The target is peptidyl-tRNA hydrolase from Pancrustacea, an enzyme that frees tRNA from attached peptides. The site is a largely helical surface where hydrophobic side chains lie among acidic ones.

Target sequence: MIGLLEDFVNPSFLAGLSCGIISSALIYRLLANDAPTTLPKNEDDELTYGGPINNHGQTYKLLLVVRNDLKMGKGKIAAQCSHAAVAAYKQILHKDPEMLKWWENFGQPKVVVKVDSEEELLSLATISRSKGLLTSVVRDAGRTQIAPGSKTVLAIGPAITEAIDEVTCHLKLL

Starting minibinder, 66 residues: MLEEVAEFVMQGMSPTFRRSFLRAMEHARRRGDLTLIEATLLAYGLLNGSDEAELRRRVAEWRASQ

Modelled complex:
């Protein structure tokens, strides 16, 4: 089934003040060349990795860590977070397509948090990788606002929420 | 002792980076996750420019005592 799901009734949008910039989901909708999906999910054959029952109580998310110290404007933050989400998607598609399927089935939930230095961003990337999480770092092309090549956003995951929270739940929402 | 390793990691650390380190360490200690504590010490120490061989030796000694 193709997910032209309307996020307009999405409760996470209503909780946006606590989750920071969930506008990444809106940008994904705008960028969707979802053309069609295509093959429907074949639930009757239930050959999913881990089985639906084993994953029934688990949730999944993508964490986006933004460098607040760069003082990027709202549009730049949204664009850089979109870049990070695309990079994370490309990585997980190759490295763990089953995790990708689960994250997508739950609507690709994203949480946005902030850090105040490049060193903090890179420390989180290193710690996340040591715990087996995929990471993607976005660099700005230098067209606006900040120095070229600045590391702007780190994506962690997508992964099981618990695994991400083990590394990152002390961080503040953007 | 964990405190001695943390002091080694913090040598020369900027105030902003130190606050980040202490928050991450408090988080890791509250979870009781020895692997997360070890990863936090290594990541912050290496990014702060600690000598890698000495850092790894100190972390390994602490981990062995747990």

Binder helix 3 lies against the target's Leu122, Ser123, Thr126 and Ile127, while helix 2 reaches the target's Glu119, Glu120, Glu166 and His170. Every structure and outcome here is a computational prediction, with nothing measured at the bench. Each mutant carries swaps in the template, the best binder design so far.

## Mutant 1: Arg29Glu, Leu46Glu

Neither Arg29 in helix 2 nor Leu46 in helix 3 touches the target consistently. Checked in silico, the pair looks like a downgrade. The mutant has no reliable placement, perhaps because the added negative charge suits this acidic site poorly.

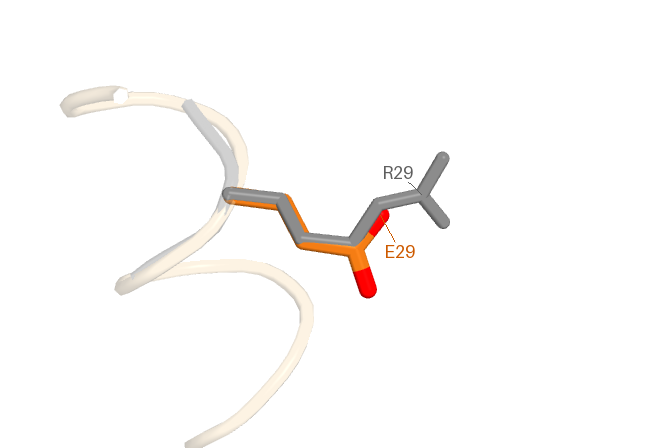
Arg29Glu, with no target residue near enough to draw; close-ups show old side chains in gray, new ones in orange and target residues in blue. Only one of the repeated predictions is pictured each time, with dashes for its possible hydrogen bonds; the text goes by what most predictions agree on, which may be fewer bonds.

## Mutant 2: His27Leu, Tyr44Leu

His27 in helix 2 hydrogen-bonds to the target's Glu166 backbone and rests against His170; Tyr44 in helix 3 covers target Ser123 and Ile127. Predicted binding deteriorates sharply, and the docking becomes uncertain. Leucine offers neither a ring nor a side-chain hydrogen bond, so either swap could be responsible.

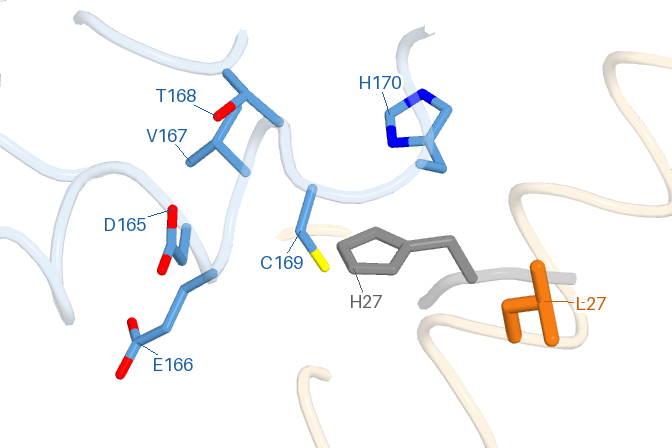
His27Leu laid onto the template's pose, beside target Asp165 through His170.

## Mutant 3: Phe17Gln, Ala39Gln

Phe17 in helix 2 leans on target Glu119, and Ala39 in helix 3 grazes target Ile127 and Ser130. The expectation is that these swaps weaken binding greatly. No clear bound arrangement emerges, possibly from the loss of an aromatic surface or from crowding where alanine sat.

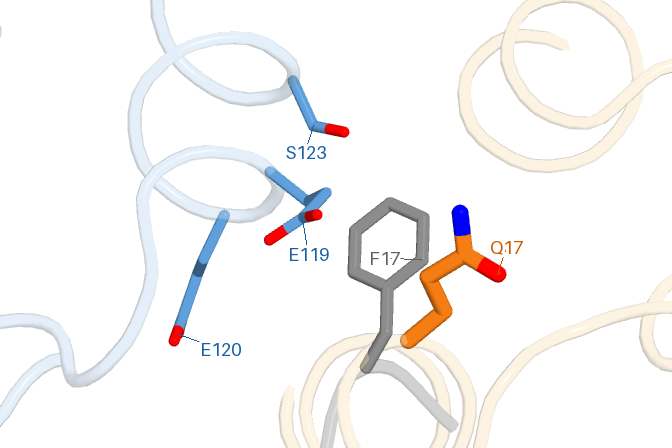
Phe17Gln near target Glu119, Glu120 and Ser123.

## Mutant 4: Thr35Asp, Leu47Phe

In helix 3, Thr35 brushes target Lys131 and Leu47 sits against target Leu122 and Ser123. What the pair does to modelled binding is strengthen it, and this becomes the template.

Phe47 keeps leucine's partners, and Asp35 still only brushes Lys131. Elsewhere, binder Phe17 gains contact with target Glu120, and Ala39 settles onto target Ile127. The broader ring may seat the helix better, or aspartate may attract the lysine; the two cannot be separated here.

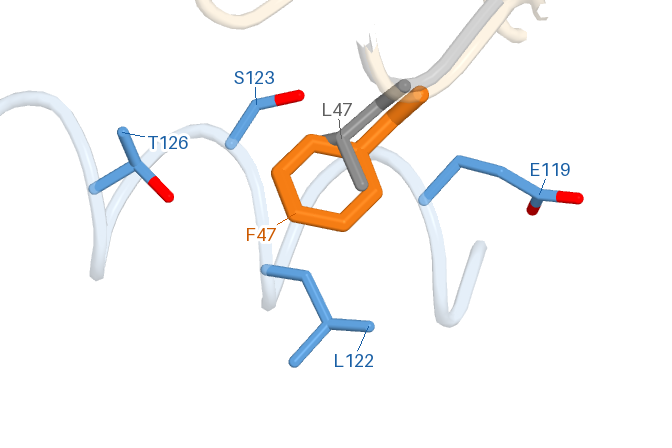
Leu47Phe among target Glu119, Leu122, Ser123 and Thr126.

## Mutant 5: Ala6Met

Ala6 in helix 1 makes no lasting target contact. Compared with the template, Ala6Met is predicted to enhance affinity, and it is carried forward. Met6 also stays off the target, although binder Thr16 now meets target Asp116. Direct contacts do not explain the gain, which may reflect an adjustment within the binder.

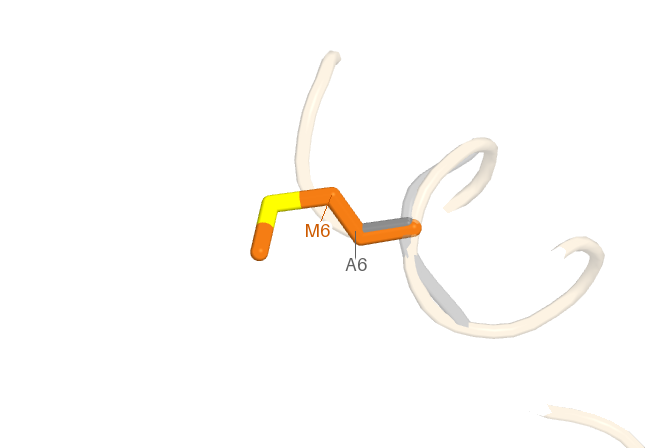
Ala6Met, with no target residue close enough to show.

## Mutant 6: Ala24Leu, Thr40Asn

Ala24 in helix 2 just reaches target His170, while Thr40 in helix 3 presses on target Ile127. With the template as baseline, the swaps lower computed affinity steeply. The binder's position is unresolved. Leucine may be too bulky, or asparagine too polar for the isoleucine that threonine covered.

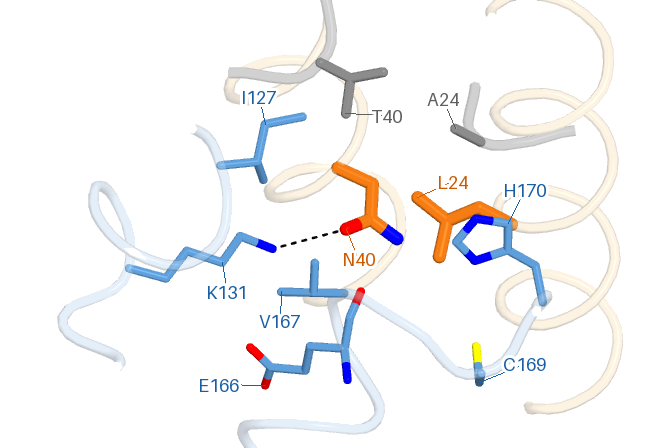
Ala24Leu and Thr40Asn with target residues including Ile127, Glu166 and His170.

## Mutant 7: Tyr44Arg, Phe47Tyr

Tyr44 covers target Ser123 and Ile127, and Phe47 now contacts target Glu119, Leu122 and Ser123. In silico, this looks like a major downgrade, without a dependable pose. Arginine puts a charge near a hydrophobic side chain, and tyrosine adds a hydroxyl that may be costly to bury.

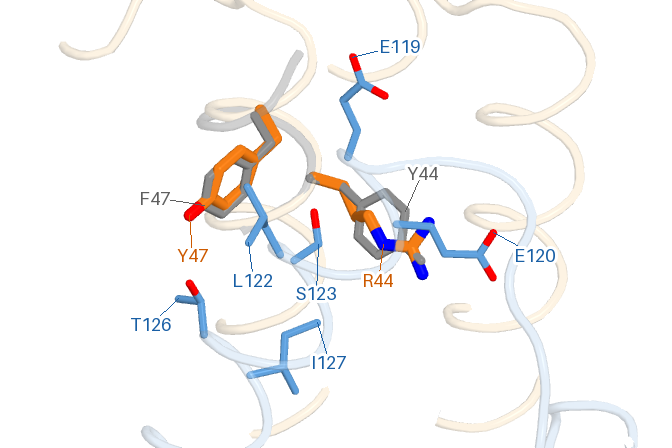
Tyr44Arg and Phe47Tyr facing target residues including Glu119, Leu122, Ser123 and Ile127.

## Mutant 8: His27Lys, Thr40Ile

His27 engages the target's Glu166 backbone and His170, and Thr40 meets target Ile127. Modelled binding deteriorates after these swaps.

Lys27 stays against His170 but loses the backbone hydrogen bond. Ile40 retains Ile127, and binder Ala24 gains firmer contact with His170. The missing bond is a plausible cause, though isoleucine's extra bulk could contribute.

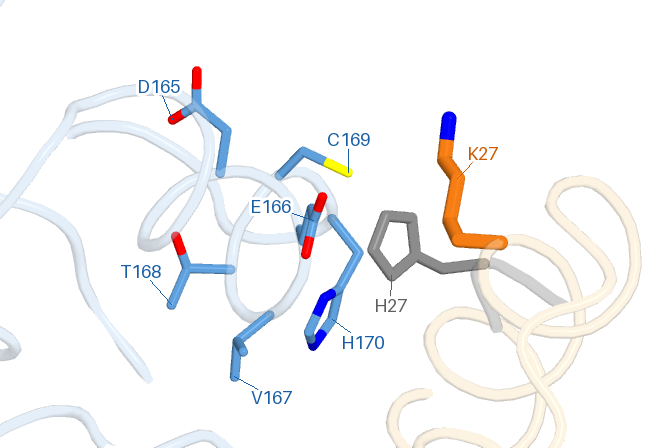
His27Lys beside target Asp165 through His170.

## Mutant 9: Tyr44Leu

Tyr44, which lies over target Ser123 and Ile127, is now swapped alone. The prediction is that binding weakens severely, and no convincing complex forms. This swap would thus be enough to account for mutant 2. Hydrophobicity alone seems insufficient, suggesting that tyrosine's reach or flat shape matters.

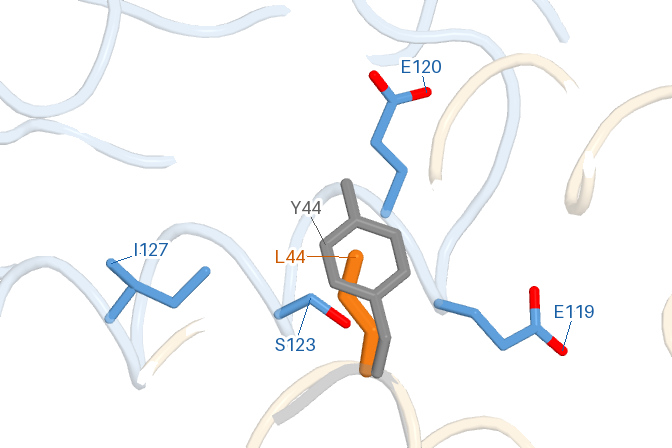
Tyr44Leu laid onto the template's pose, near target Glu119, Glu120, Ser123 and Ile127.

## Mutant 10: Phe17Lys, Arg23Glu

Phe17 rests on target Glu119 and Glu120. Arg23 in helix 2 touches target His170 and lies near the like charge of target Lys172. The computed effect on binding is to weaken it greatly, leaving the placement uncertain. Both new charges look complementary on paper, but probably fail to repay the lost packing.

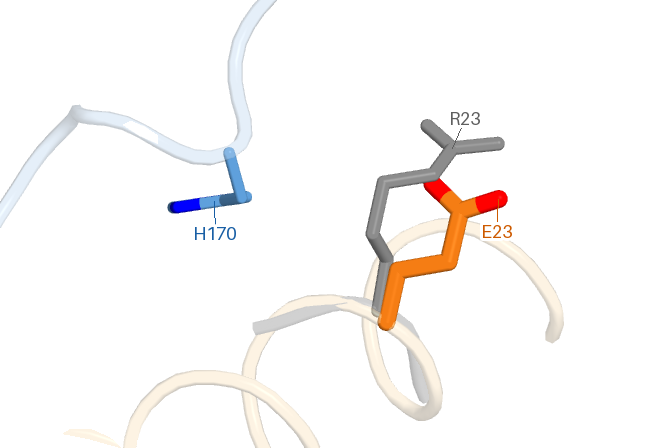
Arg23Glu laid onto the template's pose, next to target His170.

## Mutant 11: Ala24Gln, Ala43Val

Ala24 grazes target His170, and Ala43 in helix 3 nestles against target Ser123, Thr126 and Ile127. Relative to the template, the pair is predicted to reduce affinity substantially.

The binder docks differently: Gln24 contacts target Ala79 and hydrogen-bonds to His83, while Val43 meets target Ala78 and Cys81. The original interface may lack room for one or both larger side chains.

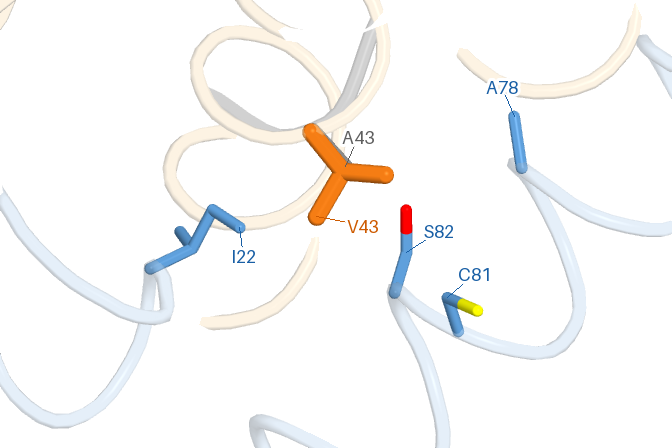
Ala43Val with the old binder laid onto the new pose, near target Ile22, Ala78, Cys81 and Ser82.

## Mutant 12: Phe17Arg, Ala24Met

Phe17 lies along target Glu119 and Glu120, and Ala24 skims target His170. Against the template, these swaps lower predicted affinity by a wide margin. No trustworthy contacts can be read. Arginine may be a poor substitute for the ring despite the nearby acids, or methionine may crowd His170.

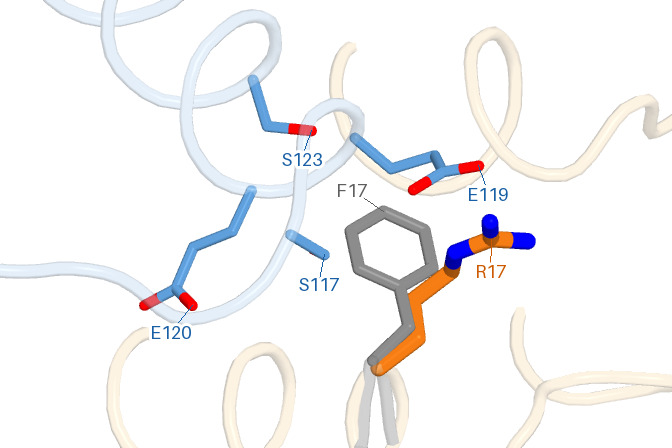
Phe17Arg laid onto the template's pose, by target Ser117, Glu119, Glu120 and Ser123.

## Mutant 13: Ala24Thr, Leu46Glu

Ala24 has only marginal contact with target His170, and Leu46 has no regular partner on the target. Checked in silico, this looks like a large upgrade, and both swaps enter the template.

Thr24 sits against His170 and hydrogen-bonds to it, while Glu46 just grazes target Thr126. A compact side chain with a hydroxyl plausibly reaches the histidine without crowding it. That is the likelier explanation, since Leu46Glu also appears in the unfavorable mutant 1, but neither swap is tested alone.

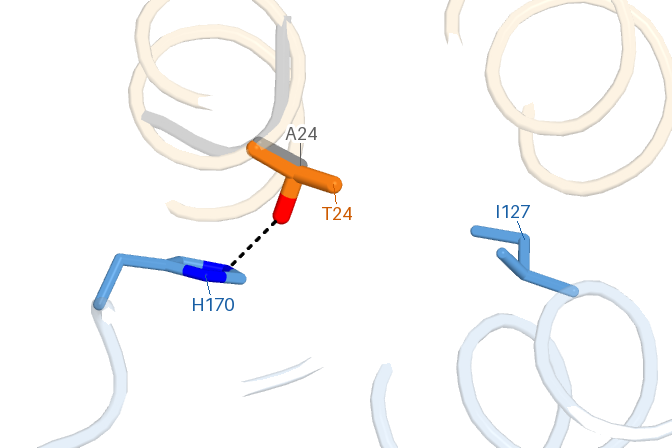
Ala24Thr with target Ile127 and His170.

## Mutant 14: His27Trp, Ala39Leu

His27 bonds to the target's Glu166 backbone and touches His170; Ala39 abuts target Ile127. Computed binding deteriorates markedly, with no settled pose. Both replacements are larger and could push the surfaces apart, and tryptophan may not reproduce histidine's hydrogen-bond geometry.

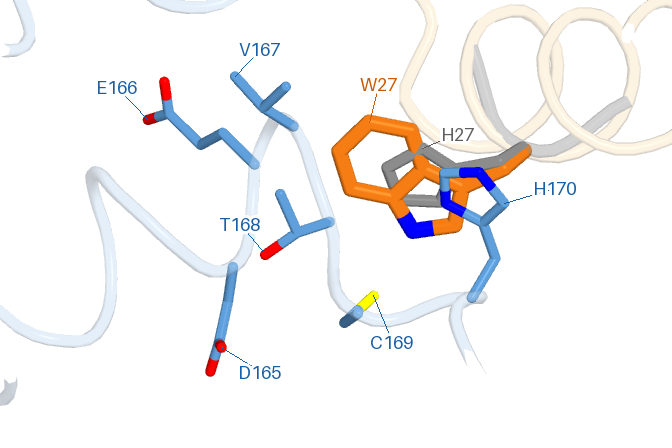
His27Trp laid onto the template's pose, alongside target Asp165 through His170.

## Mutant 15: Ala39Met, Thr40Glu

Ala39 and Thr40 both lie against target Ile127. The expectation is that swapping them weakens binding greatly. The binder cannot be placed reliably. A long methionine may overfill the space, and a glutamate beside isoleucine would likely pay for shedding water.

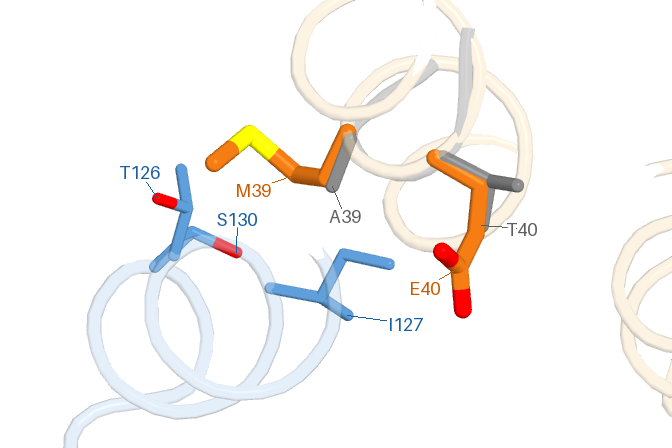
Ala39Met and Thr40Glu laid onto the template's pose, opposite target Thr126, Ile127 and Ser130.

## Mutant 16: Phe17Met, Ala39Asn

Phe17 contacts target Glu119 and Glu120, and Ala39 contacts target Ile127. What these swaps do to predicted binding is weaken it severely. The docking is again uncertain. Methionine is nonpolar but lacks a rigid face, while asparagine adds bulk and polarity; either might spoil the fit.

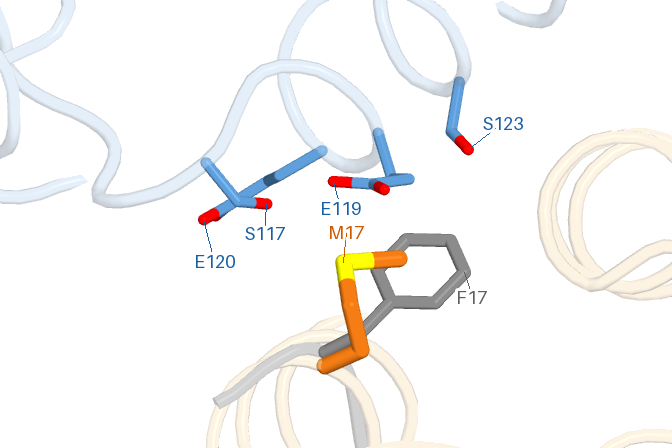
Phe17Met laid onto the template's pose, near target Ser117, Glu119, Glu120 and Ser123.

## Mutant 17: Phe47Trp

Phe47 fits against target Glu119, Leu122 and Ser123. Compared with the template, Phe47Trp is predicted to reduce affinity sharply.

Trp47 keeps Leu122, reaches target Ala125, Thr126, Val137 and Lys151, and makes a backbone hydrogen bond with target Arg139. Meanwhile binder Ala39 loses its hold on Ile127. The larger ring seems to find new partners at the expense of how helix 3 is seated.

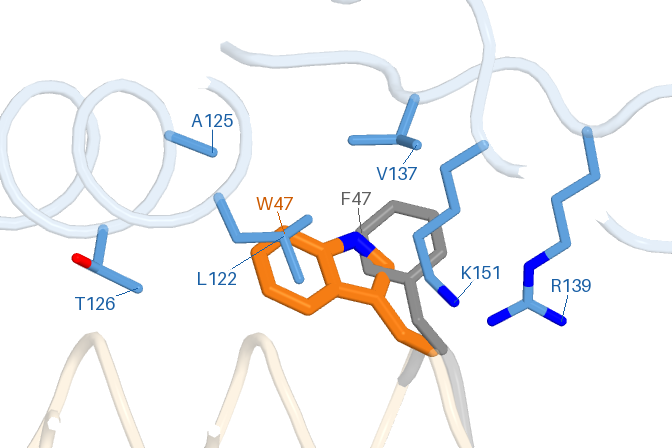
Phe47Trp with the old binder laid onto the new pose, among target Leu122, Ala125, Thr126, Val137, Arg139 and Lys151.

## Mutant 18: Leu36Phe

Leu36 in helix 3 lightly touches target Ile127 and Glu166. With the template as baseline, the swap lowers modelled affinity greatly. Phe36 presses against target Ile127 and Val167, so the contacts alone do not explain the loss. Strain from fitting the ring is one possibility.

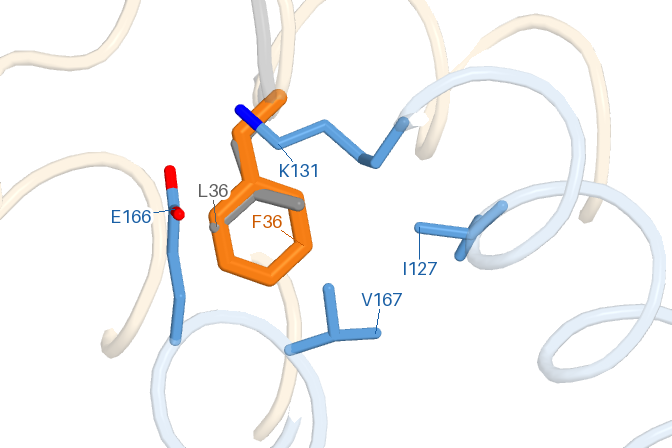
Leu36Phe near target Ile127, Lys131, Glu166 and Val167.

## Mutant 19: Leu36Glu

The same leucine, at the fringe of target Ile127 and Glu166, becomes an acid. In silico, this looks like a severe downgrade, and no well-defined complex results. Repulsion from Glu166 and lost nonpolar cover are likely contributors.

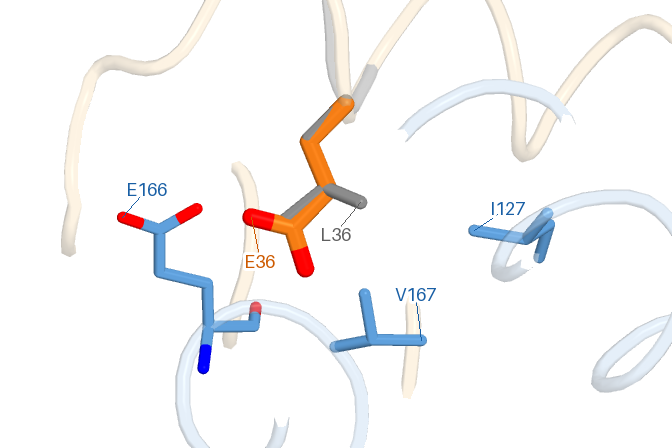
Leu36Glu laid onto the template's pose, beside target Ile127, Glu166 and Val167.

## The final template

Mutant 13 is the best design overall and is predicted to bind far better than the start. It carries Ala6Met, Ala24Thr, Thr35Asp, Leu46Glu and Leu47Phe.

Final sequence: MLEEVMEFVMQGMSPTFRRSFLRTMEHARRRGDLDLIEATLLAYGEFNGSDEAELRRRVAEWRASQ

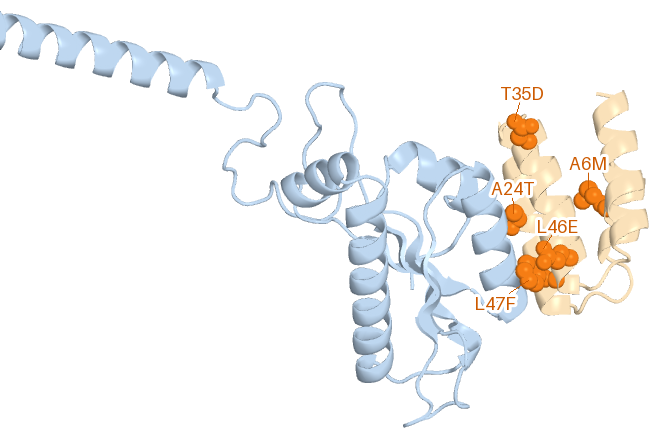
The final complex, with the target pale blue, the binder pale orange and side chains that differ from the start as orange spheres.

## What the target wants

On binder helix 3, the predictions favor small side chains followed by aromatic ones. Ala39, Thr40 and Ala43 fit closely around target Ile127, Tyr44 covers Ser123 and Ile127, and Phe47 meets Glu119, Leu122 and Ser123. Single swaps favor tyrosine over leucine at 44, phenylalanine over tryptophan at 47, and leucine over phenylalanine or glutamate at 36. Away from the interface, they favor methionine over alanine at 6.

On helix 2, the favored design places Phe17 against target Glu119 and Glu120, followed by hydrogen bonds from Ser20 to target Glu120, Thr24 to target His170, and His27 to the target's Glu166 backbone. Binder Arg31 forms salt bridges with target Glu162 and Glu166, and the loop's Asp33 with target Lys131, though these two and Ser20 are never varied.

The predictions argue against bulk at 39 and 43, long side chains at 24, an amide or acid at 40, and replacing Phe17 or His27, although that evidence comes from paired swaps. They favor preserving close fit over simply adding contacts or matching the site's acids with positive charge.